# A minibinder against a Methanosarcina Mrr-like protein

The binder covers a largely helical surface where aromatic and aliphatic side chains lie among lysines and glutamates. This surface belongs to a Methanosarcina restriction system protein containing an Mrr-like N-terminal domain. The structures and binding effects described here are all computed, not measured.

Target sequence: MGEKINLPCFENVISQAVKYLYIYEKCTYSDLEKILIGNFKIGNDFQQENLKAKTLEFKNEIYWVHKYLKLIQFLQLDPEGFILISSKGKDFLENATLKRASWKILIT

Starting binder, 78 residues: MKLSLDEALAEFMRFFQEGDDDPDDDEAMQRLVKNVPHEILFEVFSIFARHGDPREAYKLALRLAERRARRRRRAARQ

This is the structural model for those sequences.
Amino acid sequence: MGEKINLPCFENVISQAVKYLYIYEKCTYSDLEKILIGNFKIGNDFQQENLKAKTLEFKNEIYWVHKYLKLIQFLQLDPEGFILISSKGKDFLENATLKRASWKILIT
Amino acid sequence: MKLSLDEALAEFMRFFQEGDDDPDDDEAMQRLVKNVPHEILFEVFSIFARHGDPREAYKLALRLAERRARRRRRAARQ
């Protein structure tokens, strides 16, 4: 049950992804992965074999974060496949509800 | 068109198993967003992100959705 306890929590990965896209407005999925892996310092303090496994687990979490953000329309794809922040995502970041630090509230 | 809760979760599992690159304008995915409370969607996605077994993640998500539906029926009974 606690096999993924050392991954960054889903809410924090969402927050970093949305903040990055707010600043830079668009990126490839590969760019998003690289940034999140770097920001959360995935693999710090792990042996090389554990590093590969943890990186794969974190990439899975990034995949589901991006699917969730696309599903709630905070992200969208342009015709070339770039990931873009939507106006809904921008408005959410700019509103005070994000300051309460609970992503369960973001859907209100 | 409203999906039942069971139908919405089944559509989510289908997207997970069959096509991770489903289009943004997929009508079934859009109906899922409209018909499942967003807090349940958040929990489902966070569960899938944490578990390596999608079948177990789906079972947990379904139980969570059923608990929320029961709480809503109790709150709505008047």
């Amino acid at each position: 049950m606690g096999e993924k306890i050392n991954l960054p929590c889903f809410e924090n990965v969402i927050s970093q992804a949305v903040k990055y896209l707010y600043i830079y407005e668009k990126c490839t999925y590969s760019d998003l992965e690289k940034i999140l892996i770097g920001n959360f310092k995935i693999g710090n303090d792990f042996q090389q074999e554990n590093l590969k496994a943890k990186t794969l687990e974190f990439k899975n979490e990034i995949y589901w974060v991006h699917k969730y953000l696309k599903l709630i329309q905070f992200l969208q794809l342009d015709p070339e496949g770039f990931i873009l922040i939507s106006s809904k995502g921008k408005d959410f970041l700019e509103n005070a509800t994000l300051k309460r630090a609970s992503w369960k509230i973001l859907i209100t | 068109m409203k999906l039942s809760l069971d139908e919405a979760l089944a559509e989510f599992m289908r997207f997970f198993q069959e096509g991770d690159d489903d289009p943004d304008d997929d009508e079934a995915m859009q109906r899922l967003v409209k018909n499942v409370p967003h807090e349940i969607l958040f929990e489902v996605f966070s569960i899938f992100a944490r578990h390596g077994d999608p079948r177990e993640a789906y079972k947990l998500a379904l139980r969570l959705a059923e608990r929320r539906a029961r709480r809503r029926r109790r709150a709505a009974r008047q």

The binder's helix 3 lies across target F10, W64 and Y68. Helix 1 meets target W64, helix 2 meets target L71, and aspartates between them pair with target K67 and K70. Each trial makes substitutions in the template, the best binder so far.

## The hydrophobic face and its L71 edge

Should the binder carry L41S+A49M, its predicted affinity falls. No reliable bound arrangement emerges. Binder L41 only grazed target Y68 and L71, while A49 nestled against target F10, E61 and W64. Methionine may overfill that space, or serine may weaken the hydrophobic face.

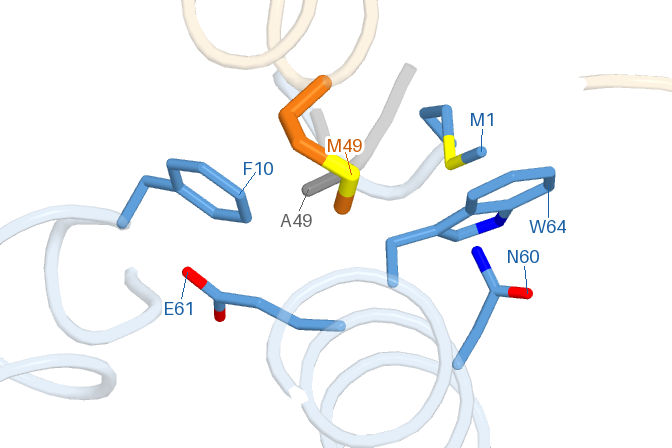
A49M near target F10, N60, E61 and W64, with the old side chain gray, the new orange and target residues blue. In every panel, a dashed line is a polar contact in that particular model; the text follows the consensus of the predictions, so the two can differ.

With M29S+L41I, predicted affinity increases, and this becomes the template. Serine largely gives up methionine's contact with target L71, but isoleucine rests against target Y68, and binder F15 reaches target K67 and L71. The face may fit more closely, though neither substitution can be credited alone.

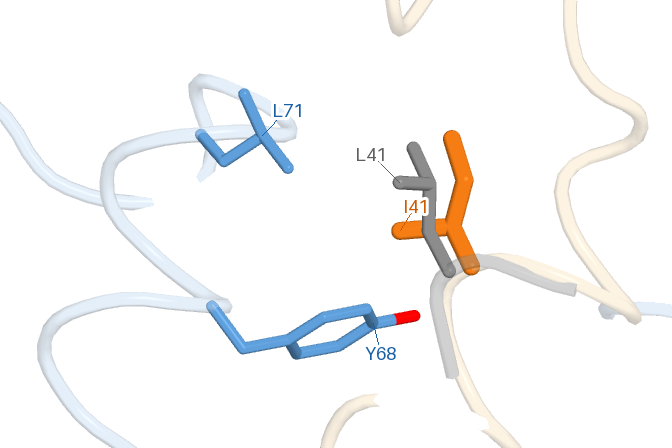
L41I with target Y68 and L71.

My read on Q30V+L32K is a large predicted loss. Binder Q30 had no lasting contact and L32 merely brushed target L71, yet the variant cannot be docked convincingly. Perhaps helix 2 suffers, since valine is a poor helix former and lysine puts charge where leucine was.

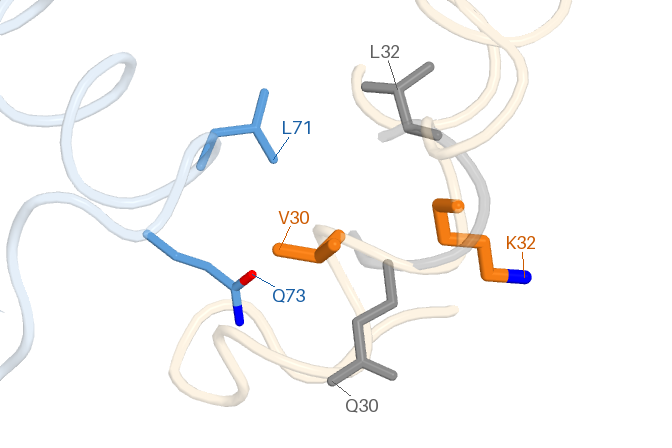
Q30V+L32K with target L71 and Q73.

Following F15I, the target is predicted to be bound better, giving a new template. Isoleucine drops the ring's contacts with target K67 and L71. The binder resettles, bringing its F12 to target L71 and its D21 and D26 into salt bridges with target K67. The smaller side chain may permit a better seating.

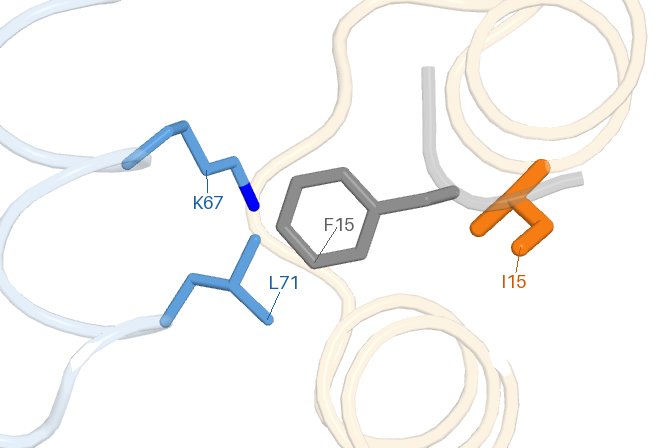
F15I with target K67 and L71.

Once F45Y+A49K is in place, the binder is expected to bind far more loosely, and has no dependable placement. Binder F45 sat amid target F10, W64, K67, Y68 and L71, with A49 alongside. Burying either a hydroxyl or a long, charged side chain there is plausibly costly.

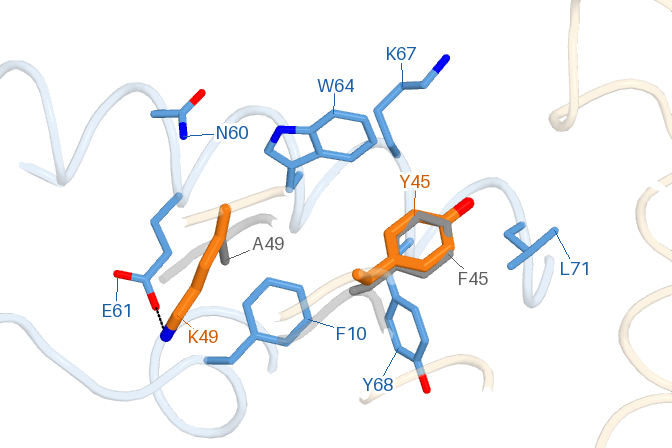
F45Y+A49K with target F10, N60, E61, W64, K67, Y68 and L71.

## Around the target's K67 and K70

Q30E+P54F makes the modelled binding far worse. In this template, binder Q30 hydrogen-bonds to the backbone of target L71, and P54 touches target W64. Neither replacement keeps contact, and salt bridges to target K67 and K70 go too. Glutamate lacks glutamine's hydrogen-bond donor, which may contribute.

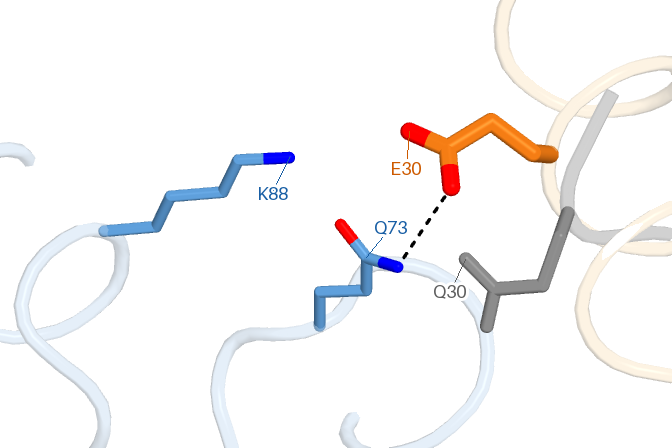
Q30E with target Q73 and K88, the old binder superposed on the new pose.

Should the binder carry Y58F, predicted affinity drops. Neither ring engages the target, so the missing hydroxyl presumably acts through the binder's own structure. Binder H38 gains target Y68, but F12 leaves target L71, Q30 loses its hydrogen bond, and D26 parts from target K67.

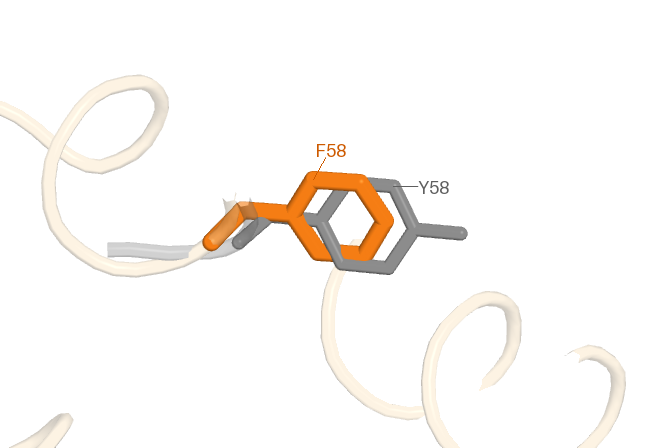
Y58F, the old binder superposed on the new pose, with no target residue near enough to draw.

For G19Y+D26N, computed affinity is below the template's. Tyrosine adds contact with target K67, including a hydrogen bond to its backbone, while neutral asparagine forfeits the salt bridges to target K67 and K70. Binder D24 picks up target K70, but the gains apparently do not cover the losses.

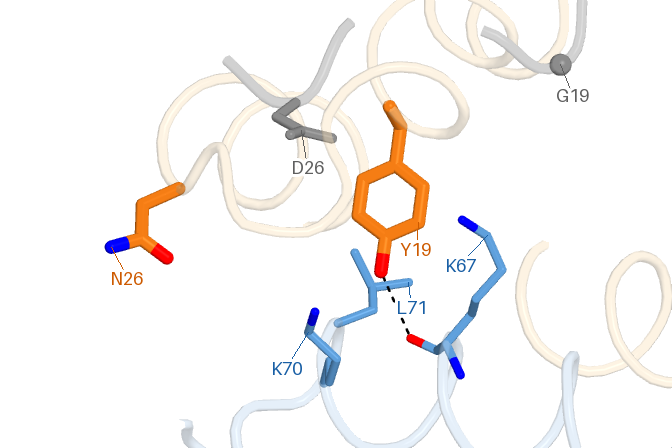
G19Y+D26N with target K67, K70 and L71, the old binder superposed on the new pose.

I read I40M as a large predicted loss. Neither side chain holds the target, yet the binder moves and its D21 and D26 lose their salt bridges to target lysines. Altered packing within the binder is my inference.

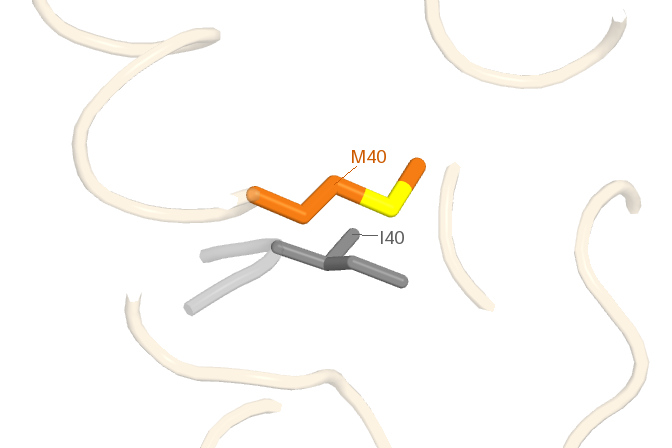
I40M, with no target residue near enough to draw.

Following F16K, modelled binding improves, and the substitution is kept. Lysine retains contact with target W64, as its aliphatic stem allows, but releases target K67. Binder I15 now reaches target W64, and binder H38 and H51 hydrogen-bond to target Y68 and E57. The D21 and D26 bridges to target K67 disappear, so they seem dispensable.

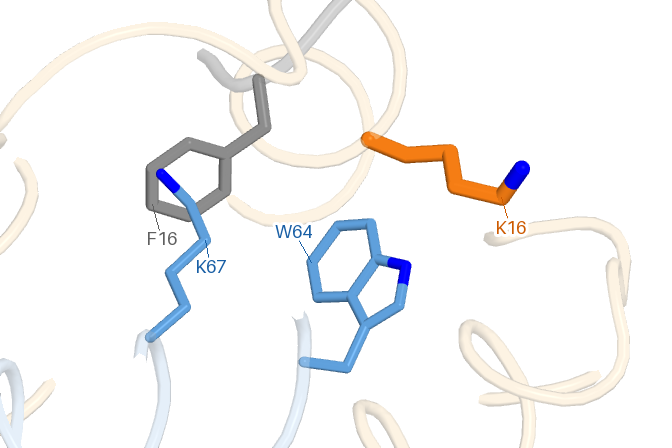
F16K with target W64 and K67.

Once E18V+D25F is introduced, the binder is predicted to bind more tightly, and this becomes the template. Neither acid made a lasting contact. Now V18 forms a backbone hydrogen bond with target K67, and F25 lies against target K67 and K70, whose long hydrocarbon stems suit a ring. Binder D20 trades target Y63 for H66 and K70. The two substitutions' contributions cannot be separated.

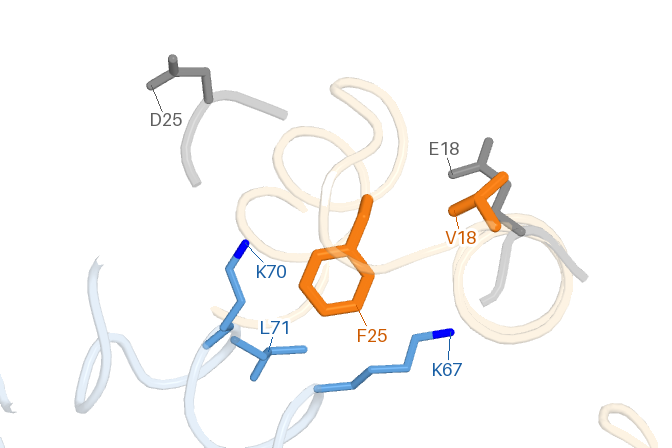
E18V+D25F with target K67, K70 and L71, the old binder superposed on the new pose.

## The loops and the rim

A8I+G52S makes predicted binding worse. Neither position engages the target before or after, but binder R50 loses target L7 and P8, and binder H51 no longer rests against target E57. The end of helix 3 may be disturbed indirectly.

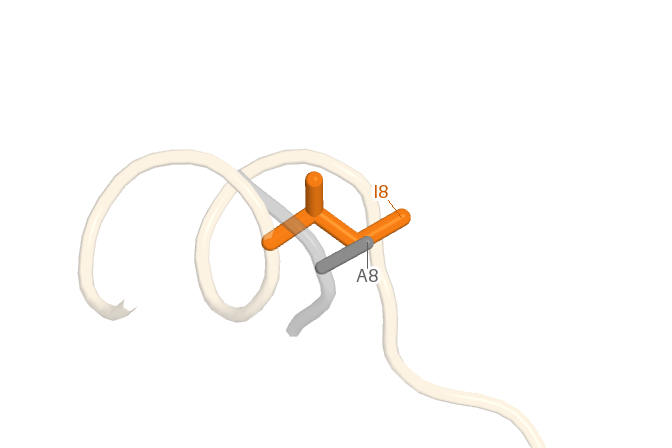
A8I+G52S, showing A8I, with no target residue near enough to draw.

Should the binder carry D20H+V33Y, its affinity is expected to fall. Tyrosine keeps valine's contact with target L71 and adds target I72 and K88. Histidine touches target H66 but loses aspartate's hydrogen bond to it and its packing against target K67 and K70. An acid may suit that basic patch better, though tyrosine's bulk could also be responsible.

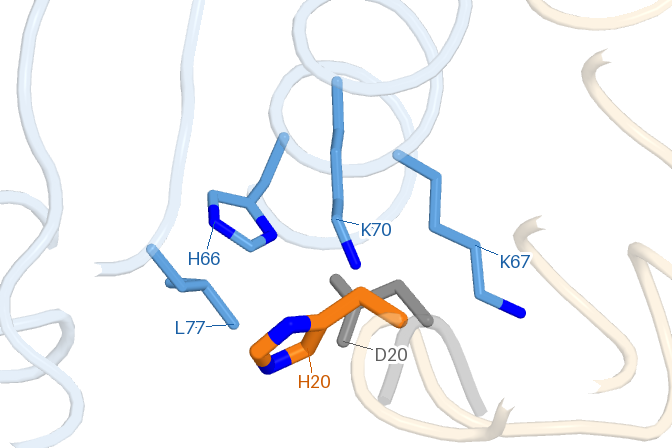
D20H with target H66, K67, K70 and L77.

With G52S alone, predicted affinity also decreases, so the earlier loss need not involve A8I. Serine touches nothing on the target, but binder R50 again loses target L7, and H51 loses target E57. The loop probably needs a backbone conformation that glycine adopts more easily.

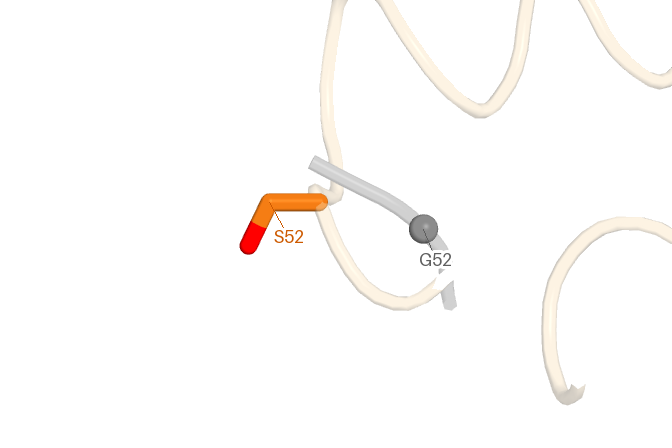
G52S, with no target residue near enough to draw.

My read on F25L+R50K is a steep fall in predicted affinity. Leucine only skims target K67, where the ring covered both K67 and K70. Arginine touched target L7, hydrogen-bonded to the P8 backbone and paired with E61; lysine does none of this. Charge alone apparently cannot reproduce those contacts, though either substitution could drive the fall.

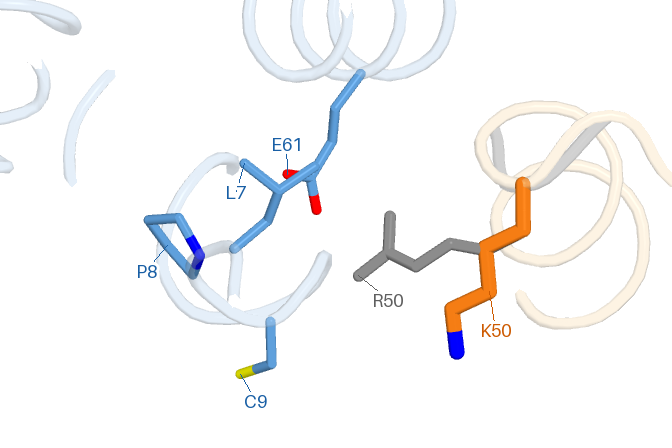
R50K with target L7, P8, C9 and E61.

Following K16A+R50Y, the target is predicted to be bound far worse. Alanine still touches target W64, while tyrosine exchanges arginine's contacts with target L7, P8 and E61 for contact with target K4. I suspect the lost arginine, but it is not tested alone.

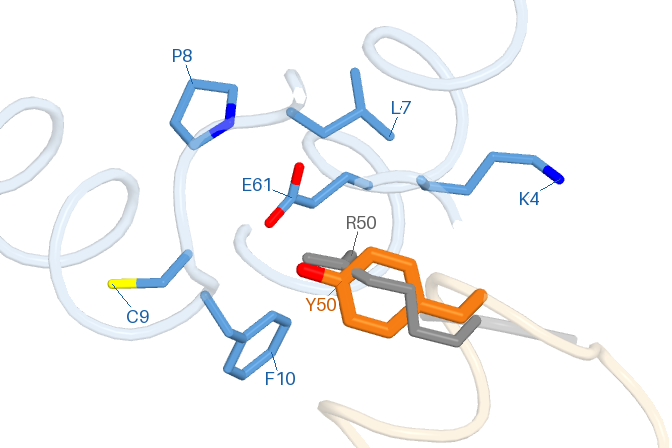
R50Y with target K4, L7, P8, C9, F10 and E61.

Once D24E is made, the binder is expected to bind about as before, and the template stays. Neither acid keeps a target contact, so the extra methylene seems to matter little.

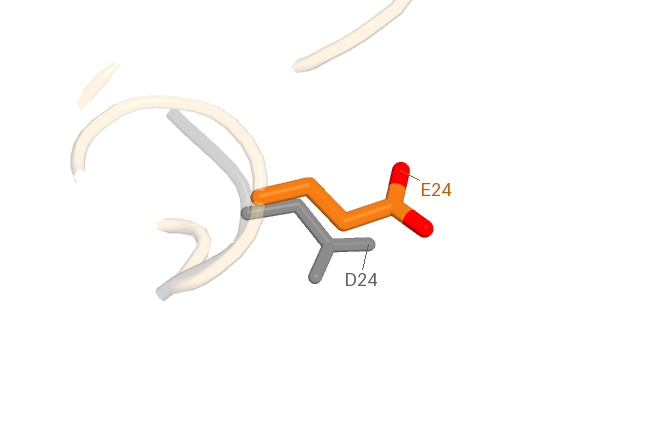
D24E, with no target residue near enough to draw.

## Helix 3 over the target's F10 and W64

S46G+F48R makes computed binding far worse. Glycine almost loses serine's contact with target F10 and may loosen the helix. Arginine still meets target W64 but brings charge to a hydrophobic spot, and binder I15 leaves that tryptophan. Either could account for the result.

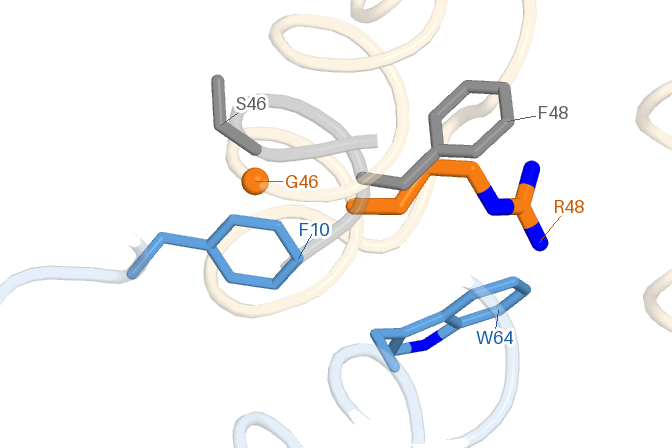
S46G+F48R with target F10 and W64.

Should the binder carry F48L, predicted affinity holds roughly steady, and the template is retained. Leucine covers target W64 in the ring's place, suggesting that aromaticity is optional here. Binder H51 loses target E57 at no evident cost, so that contact is unlikely to explain the earlier losses by itself.

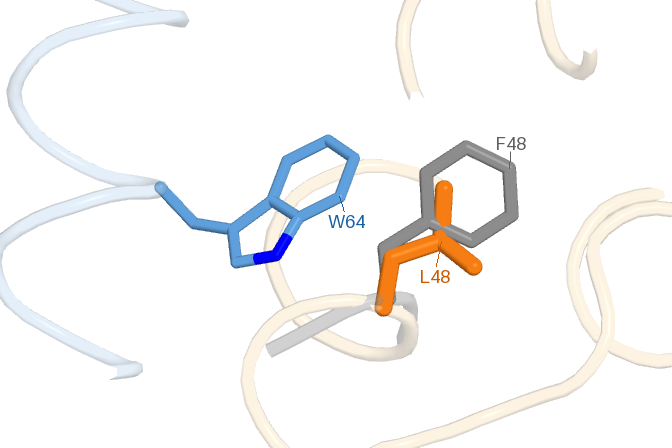
F48L with target W64.

## What the target wants

The best design carries F15I+F16K+E18V+D25F+M29S+L41I. It is predicted to bind far better than the starting binder, and its interface is modelled with confidence.

Final binder: MKLSLDEALAEFMRIKQVGDDDPDFDEASQRLVKNVPHEIIFEVFSIFARHGDPREAYKLALRLAERRARRRRRAARQ

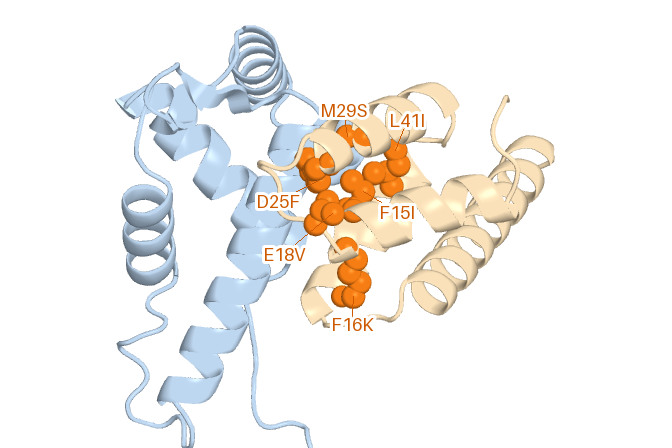
The final complex, with the target pale blue, the binder pale orange and side chains that differ from the start as orange spheres.

The predictions favor a hydrophobic helix 3, with binder F42 and F45 over target F10 and Y68, I41 beside target L71, small residues at 46 and 49, and phenylalanine or leucine at 48 against target W64. In helix 1, they prefer isoleucine at 15 and lysine at 16 to phenylalanines.

Around target H66, K67 and K70, they favor binder V18, an acid at 20 and a ring at 25. At the other end, they favor binder R50, reaching target L7, P8 and E61, with glycine at 52. Several of these preferences rest on paired substitutions and remain tentative.

The models argue against bulk at binder position 49, added polarity at 45 or 48, and replacing R50, although each was tested only alongside another change. Binder I40, G52 and Y58 also seem best left alone: none holds the target directly, yet even a conservative substitution at each lowers predicted affinity.